Side-chain swaps in a minibinder against a bacterial glycosidase

This site on a bacterial glycosidase mixes nonpolar side chains with charged groups and backbone amides, spread over strands and loops. A binder has to cover the oily surface while compensating any polar group it cuts off from water. The structures here are computed, as are all effects on binding, and nothing is measured.

Target sequence: MALFPRKINGLYAMISRQDNENIFLMYSEHLHFWYTKQLILKPTYPWEFVQLGNCGSPIETEAGWLVLSHGVGAMREYSIGAFLLDKDDPSKVIGRLEEPLLTPNENEREGYVPNVVYSCGGAIYGDELIIPYAMSDHASSFAKVNLNELLKKLTES

Starting minibinder, 93 residues: SREQRRALVRYLLEVQRDFQRGEISREVYEALVHQGVTQFAIEELAERGMGRDVSLESIPRPSDAPYVATVGAFQQFVRNWERVILEEMRRAQ

Predicted structure:
Amino acid sequence: MALFPRKINGLYAMISRQDNENIFLMYSEHLHFWYTKQLILKPTYPWEFVQLGNCGSPIETEAGWLVLSHGVGAMREYSIGAFLLDKDDPSKVIGRLEEPLLTPNENEREGYVPNVVYSCGGAIYGDELIIPYAMSDHASSFAKVNLNELLKKLTES
Amino acid sequence: SREQRRALVRYLLEVQRDFQRGEISREVYEALVHQGVTQFAIEELAERGMGRDVSLESIPRPSDAPYVATVGAFQQFVRNWERVILEEMRRAQ
Repeated sequence: MALFPRKINGLYAMISRQDNENIFLMYSEHLHFWYTKQLILKPTYPWEFVQLGNCGSPIETEAGWLVLSHGVGAMREYSIGAFLLDKDDPSKVIGRLEEPLLTPNENEREGYVPNVVYSCGGAIYGDELIIPYAMSDHASSFAKVNLNELLKKLTES
Repeated sequence: SREQRRALVRYLLEVQRDFQRGEISREVYEALVHQGVTQFAIEELAERGMGRDVSLESIPRPSDAPYVATVGAFQQFVRNWERVILEEMRRAQ
């Protein structure tokens, strides 16, 4: 589960992969119960066709809620992408990258999840999006992405 | 920064109250704490100039990055900040 970093209209909200394939928006009103469930994304592009999910919490921006995603392609390569949700209504996808931000090395795409690019999310610092990512549970690094360039690309698609 | 830490603590105190009132589960409470502290820790590392620049015209590959030695350090950095944040929350009550 990836929880929004603040309440939305007085409710806790999350992005979830309830069926291990699609991305849903869910709200909580009371007593640990999550009872709204809206399908917001399906696997669409080749690098995410087998499976689509989210990485960490949505990130608030001037252009909307930036969500880092992970996708599994036909060769079982794991990549990190991004999509943008409407600021006032997060059920509306207003932008989506057709190509991943991060993808594994070609030599690392075989077997069981042997070389996986995954992230615990990201954060904004200054005019940059900072993404910690890891490979095969053993190595990690940080990517810095110009935020305005990313948001422009998301909103022009 | 000190402002970002204070803002996180204020929000997590609200989360803690909702948990104490039974409005969210322990699993959700712990996830909100961990996710919030993780985002704060990333901001702190960015202030130190850690990371590599990524052009949207060139997608970085993980094999170009330092391996093994950074996973434990990042996880420990997050755990250390989690302890500091939780202590600050306790003192604010």

At the start, the binder's first helix lies by target Pro5, Lys7 and Tyr12. Its second helix runs from target Met1 to Tyr125 and Ile130, the following loop pairs with the backbone of target Phe142 and Lys144, and its third helix reaches target Pro132. Each variant is made from, and compared with, the working design, meaning the best so far.

Variant 1. A69M lengthens an alanine in the binder's short strand that has no steady contact with the target. Computationally, the binder carrying A69M binds favorably compared with the starting design. Met69 packs against target Phe142 and hydrogen-bonds through its backbone to target Ser140, while binder Val71 gains a backbone bond to target His138. The longer nonpolar side chain may anchor the strand where its backbone can pair. A69M is carried forward.

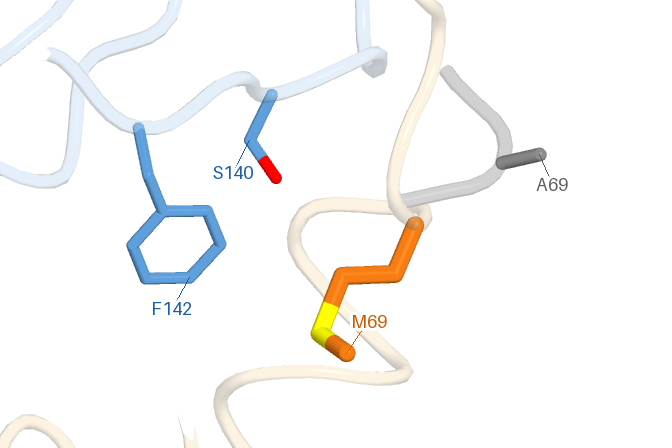
A69M beside target Ser140 and Phe142, with the old binder laid onto the new pose, the old side chain gray, the new one orange and target residues blue. Dashes in these pictures mark polar contacts in a single prediction; the discussion ignores those that don't recur across predictions.

Variant 2. F74L replaces a ring in the binder's third helix that rests on target Pro132 and Phe142. The binder with F74L is predicted to underperform the working design. Leu74 only grazes those two residues, suggesting that leucine, though hydrophobic, lacks the reach and broad face this patch needs. Phe74 stays.

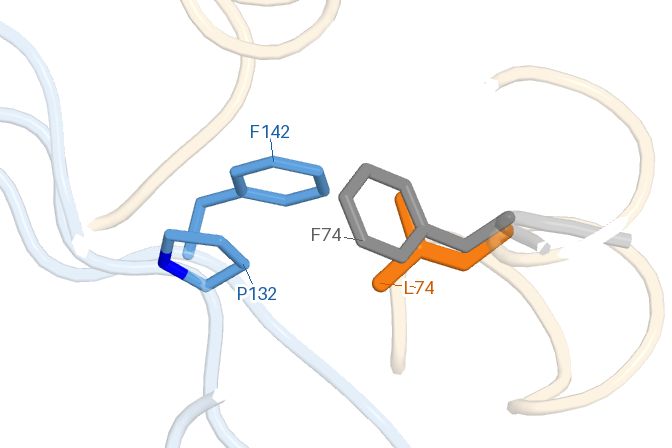
F74L with target Pro132 and Phe142.

Variant 3. L45E and F74Y alter second-helix Leu45, which touches target Phe142, and Phe74, which touches target Pro132 and Phe142. Predicted binding after both swaps: sharply reduced. No reliable pose emerges, so the new contacts are unknown. Burying a carboxylate and a hydroxyl against nonpolar surface could be costly, but their effects cannot be separated. Neither is kept.

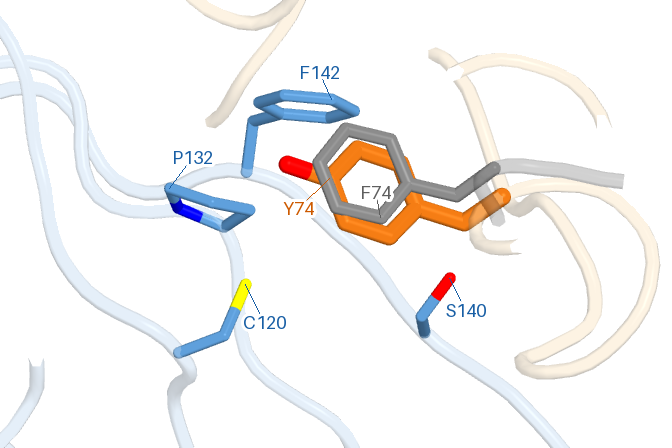
F74Y with target Cys120, Pro132, Ser140 and Phe142.

Variant 4. M69F and V71F put rings in place of binder Met69, which contacts target Ser140 and Phe142, and third-helix Val71, which packs and pairs backbones with target His138. The modelled affinity of this variant, set against the working design, comes out behind. Phe69 preserves the methionine's contacts. Phe71 trades His138 for target Tyr118 and Ala134, and binder Ser25 loses its packing against target His32. The missing backbone bond points to V71F, though that swap is not isolated. Both are dropped.

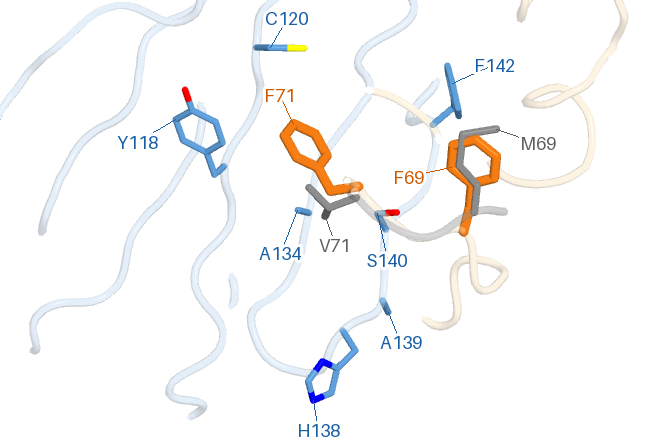
M69F and V71F with target Tyr118, Ala134, His138, Ser140 and Phe142.

Variant 5. D18W and V68T come together. First-helix Asp18 forms a salt bridge with target Lys7 and a hydrogen bond to target Tyr12, while strand residue Val68 pairs with target Ser140 and lies against Ser141 and Phe142. Were the binder to take on both, the expected result would be a large loss of binding. The binder can no longer be placed with confidence. Removing a charge pair could be responsible, as could adding a hydroxyl beside the target's phenyl ring. Neither is kept.

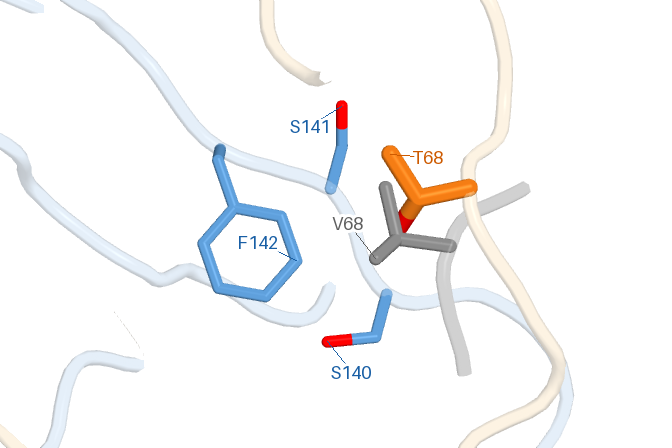
V68T with target Ser140, Ser141 and Phe142.

Variant 6. A65I enlarges a binder loop alanine that only brushes target Tyr133 and Ser141. A65I on the target: a predicted improvement. Ile65 packs against Tyr133, and its backbone bonds to Ser141. Binder Pro62 and Val71 also gain contacts, although Met69 gives up a bond to target Ser140. The branched side chain probably fills a gap and settles the surrounding loop. A65I is carried forward.

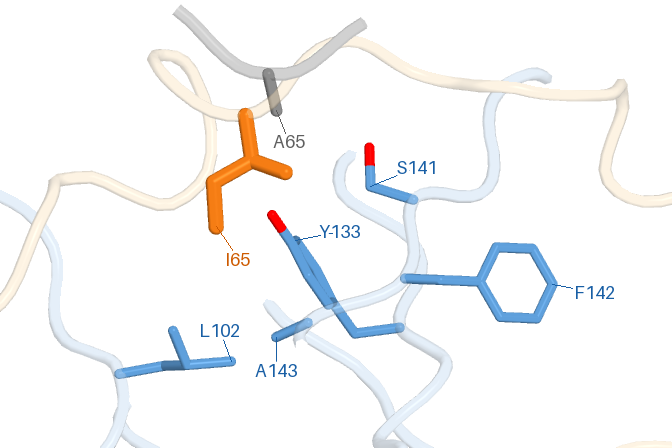
A65I with target Leu102, Tyr133, Ser141 and Ala143.

Variant 7. G22A and F74Y change a binder loop glycine whose backbone bonds to target His32, and the ring lying on target Cys120, Pro132 and Phe142. Computationally, the binder carrying both binds unfavorably compared with the working design. Ala22 keeps its bond, Tyr74 loses Cys120, and binder Gln35 loses a bond to target Met1 while gaining packing against Leu3. Both variants containing Tyr74 fall behind, which fits a hydroxyl being unwelcome here, but neither tests it alone. The pair is dropped.

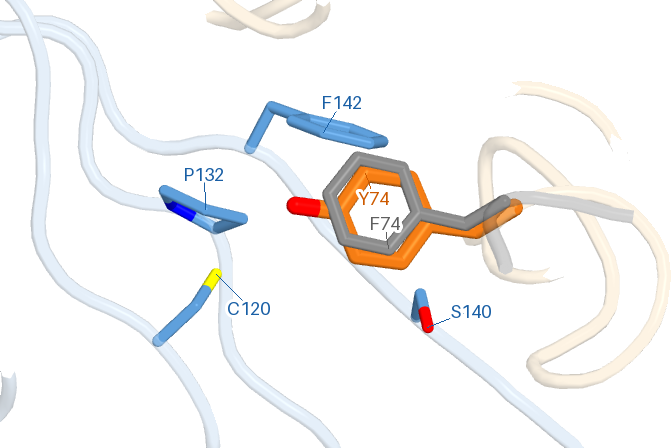
F74Y beside target Cys120, Pro132, Ser140 and Phe142.

Variant 8. R52W replaces a binder loop arginine whose backbone pairs with target Phe142 and Lys144. The binder with R52W is predicted to underperform the working design by a wide margin. Trp52 keeps the pairing and adds contacts with target Leu102, Tyr133 and Ser141. Elsewhere, binder Ser25, Gln35 and Pro62 lose contacts while Ile24, Val28 and Ile65 gain some. These mixed changes do not explain so large a drop. Arg52 stays.

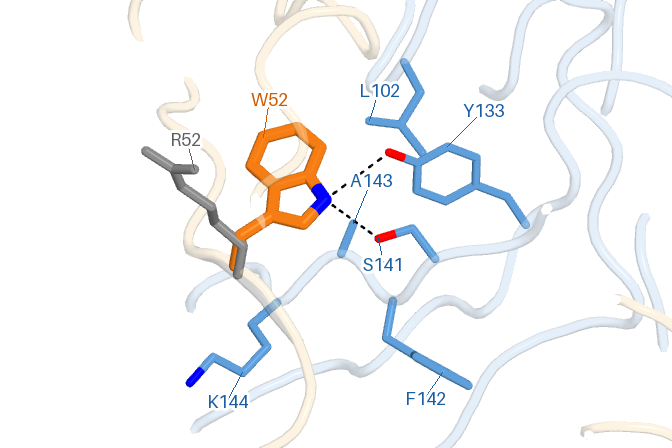
R52W with target Leu102, Tyr133, Ser141, Phe142 and Lys144.

Variant 9. D53E lengthens a binder loop aspartate that sits near the like charge of target Glu128. Predicted binding after D53E: essentially unchanged. Glu53 remains close to Glu128, so the extra methylene presumably leaves any repulsion in place. Asp53 stays.

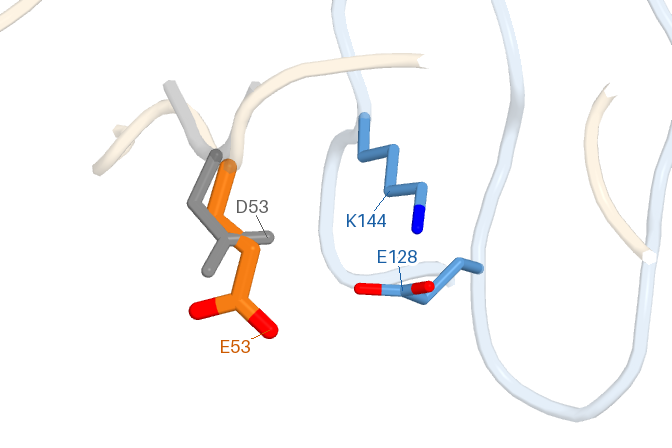
D53E with target Glu128 and Lys144.

Variant 10. E43Q and G51A change second-helix Glu43, which skims target Ala123, Ile124 and Tyr125, and loop Gly51, which skims target Phe142 and Lys144. The modelled affinity of this variant comes out ahead of the working design. Gln43 hydrogen-bonds to the Ile124 backbone, and Ala51 nestles against target Ile130, Phe142 and Lys144. Among other gains and losses, binder Glu23 acquires a salt bridge with target Lys7. An amide can donate a hydrogen bond where a carboxylate cannot, and a methyl can fill a small hollow, so either swap may contribute. Both are carried forward.

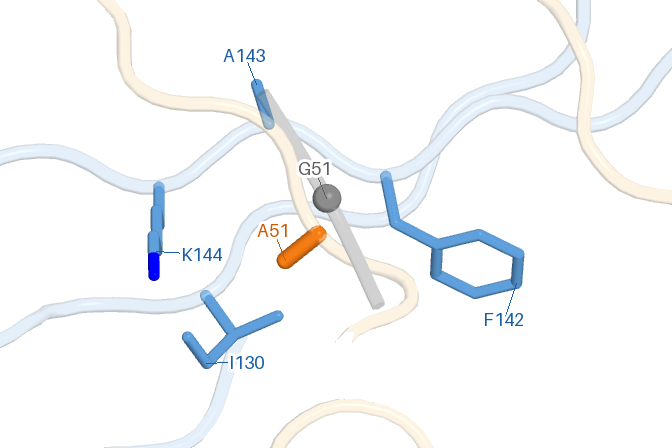
G51A with target Ile130, Phe142, Ala143 and Lys144.

Variant 11. I24L moves the branch point of a binder loop residue lying against target Tyr12. Were the binder to take on I24L, the expected result would be no appreciable change in binding. Leu24 touches the same ring, which seems to accept either aliphatic shape. Ile24 stays.

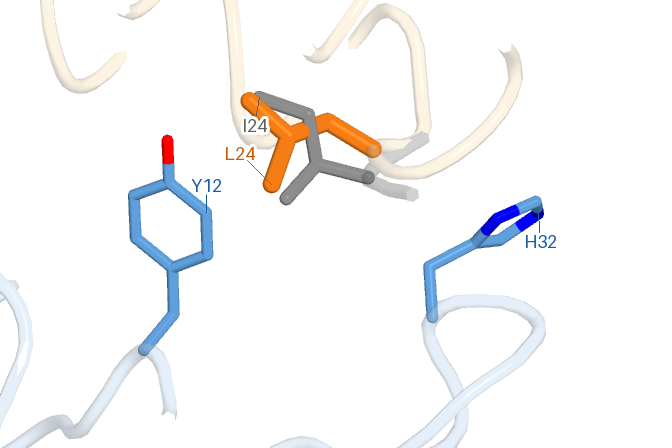
I24L with target Tyr12 and His32.

Variant 12. A51K puts a long, charged side chain where binder Ala51 meets target Ile130, Phe142 and Lys144. A51K on the target: a large predicted impairment. Lys51 forms a salt bridge with target Glu128, but loses Phe142 and sits near the positive charge of Lys144. Binder Glu23 also loses its salt bridge, and binder Pro62 lets go of target Tyr133. Repulsion and poorer packing probably outweigh the new charge pair. Ala51 stays.

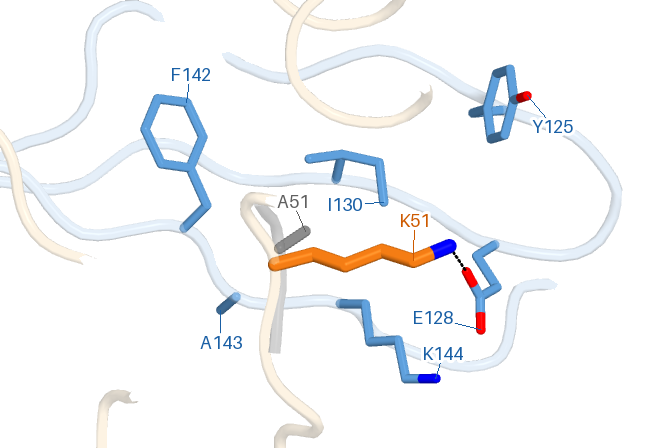
A51K with target Glu128, Ile130, Phe142 and Lys144.

Variant 13. P62A replaces a binder loop proline that touches target Thr103, Pro104, Tyr133 and Met135, with a backbone bond to Tyr133. The binder with P62A is predicted to outbind the working design. Ala62 keeps the Tyr133 and Met135 contacts and pairs backbones with Thr103, while binder Ile59 exchanges target Leu101 for Glu99, Pro100 and Thr103. Alanine has the backbone NH that proline lacks, which likely permits the new bond. P62A is carried forward.

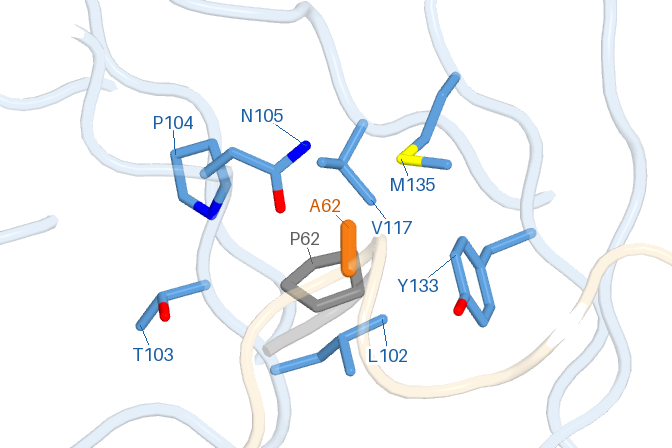
P62A with target Thr103, Pro104, Tyr133 and Met135.

Variant 14. Y67P replaces a binder loop tyrosine resting on target Ala139. Predicted binding after Y67P: about the same. Pro67 still touches Ala139. Binder Val71 and Phe74 gain packing, while binder Pro66 loses its backbone bond to target Ser141, and these changes may cancel. Tyr67 stays.

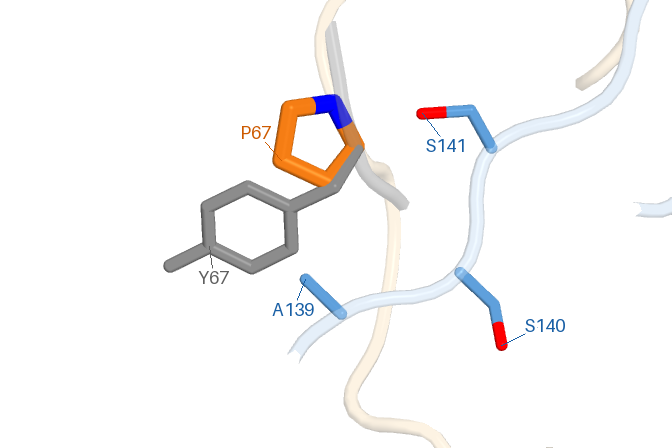
Y67P with target Ala139, Ser140 and Ser141.

Variant 15. L45W and P60L alter binder Leu45, on target Phe142, and loop Pro60, which lies on target Leu102 and bonds through its backbone to Thr103. The modelled affinity of this variant comes out far behind the working design. Trp45 still touches Phe142, and Leu60 adds backbone pairing with target Leu101. Despite some gains elsewhere, binder Ala51 loses target Ile130, and binder Ile65 loses its bond to target Ser141. Crowding by tryptophan or a looser loop without proline could each be at fault. Neither is kept.

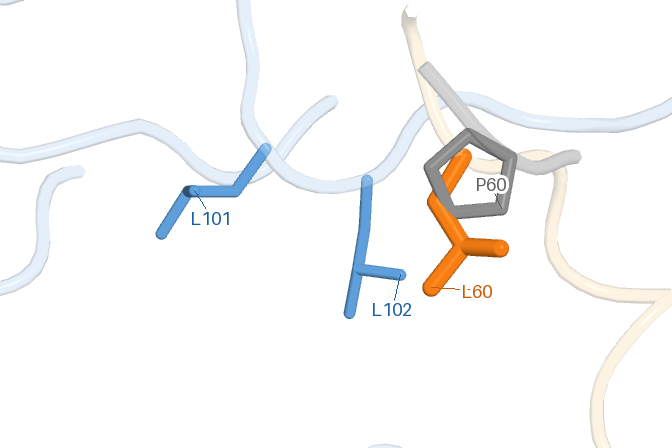
P60L with target Leu101 and Leu102.

Variant 16. Y67N puts a small amide in place of the binder ring on target Ala139. Were the binder to take on Y67N, the expected result would be little change in binding. Asn67 keeps that contact and hydrogen-bonds to target Ser141, perhaps only replacing a bond to water. Tyr67 stays, although its ring appears dispensable.

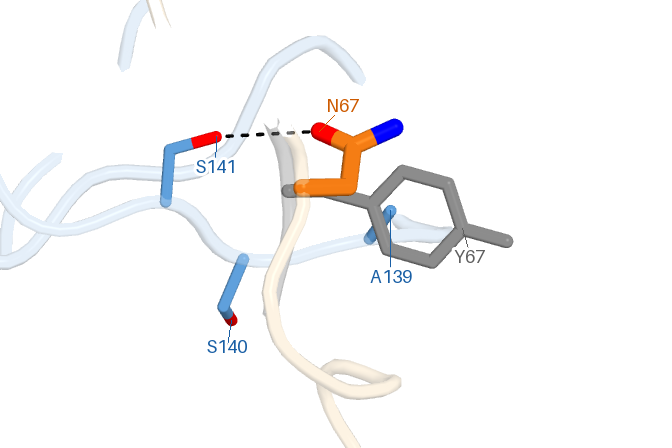
Y67N with target Ala139, Ser140 and Ser141.

Variant 17. I42A shortens a second-helix isoleucine seated on target Ala123, Ile130 and Pro132. I42A on the target: a severe predicted impairment. Ala42 scarcely reaches those residues, and binder Val54 loses target Val145. The swap probably leaves a cavity in the hydrophobic center of the interface. Ile42 stays.

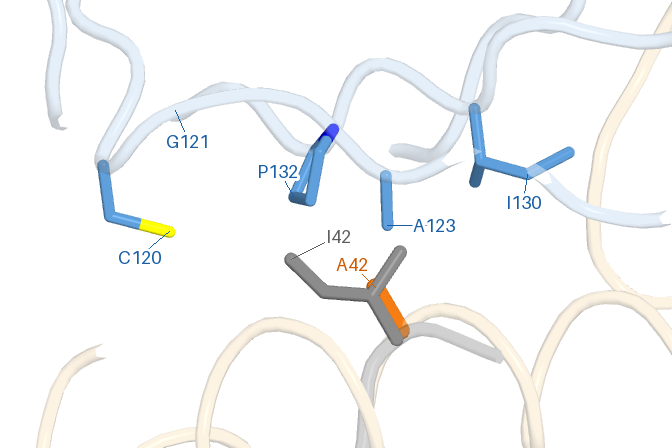
I42A with target Ala123, Ile130 and Pro132.

Variant 18. I42L exchanges the same isoleucine, on target Ala123, Ile130 and Pro132, for its isomer. Computationally, the binder carrying I42L binds comparably to the working design. Leu42 covers target Gly122, Ala123, Pro132 and Phe142. Taken with the alanine result, this suggests that nonpolar volume matters more here than branching. Ile42 stays.

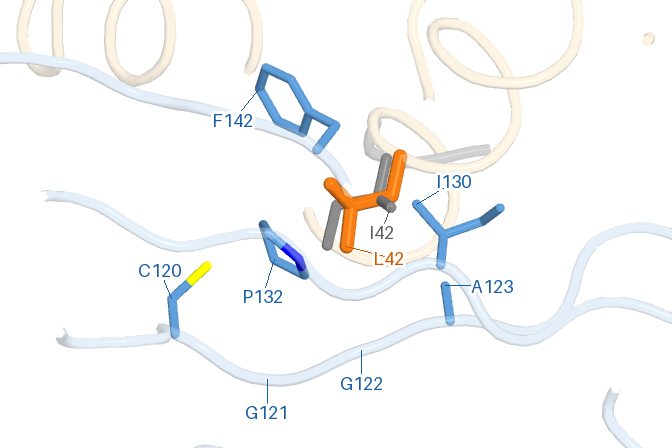
I42L with target Gly122, Ala123, Ile130, Pro132 and Phe142.

The best design overall is variant 13, carrying E43Q, G51A, P62A, A65I and A69M. It is predicted to bind far better than the start, and its interface is modelled with confidence.

Final sequence: SREQRRALVRYLLEVQRDFQRGEISREVYEALVHQGVTQFAIQELAERGMARDVSLESIPRASDIPYVMTVGAFQQFVRNWERVILEEMRRAQ

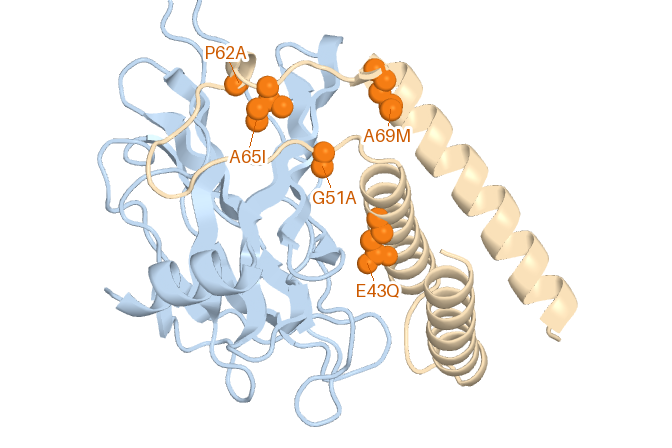
The final complex, with the target pale blue, the binder pale orange and the side chains that differ from the start as orange spheres.

The predictions favor a binder that covers the nonpolar patch around target Ile130, Pro132 and Phe142 with well-fitted side chains: isoleucine or leucine at binder position 42, phenylalanine at 74 and methionine at 69, with isoleucine at 65 against target Tyr133. Alanine at 51 and glutamine at 43 are favored as a pair. The predictions also favor backbone pairing, from binder 52 and 54 to target Phe142 and Lys144, from 68 and 69 to target Ser140, from 71 to target His138, and from an alanine at 62 to target Thr103. Binder positions 24, 53 and 67 tolerate the swaps tried.

They disfavor shrinking binder residues 42 or 74, lysine at 51 and tryptophan at 52, even where new contacts appear. On the weaker evidence of paired swaps, they also argue against polar groups at 45, 68 or 74, larger rings at 45 or 71, and giving up binder Asp18 or Pro60.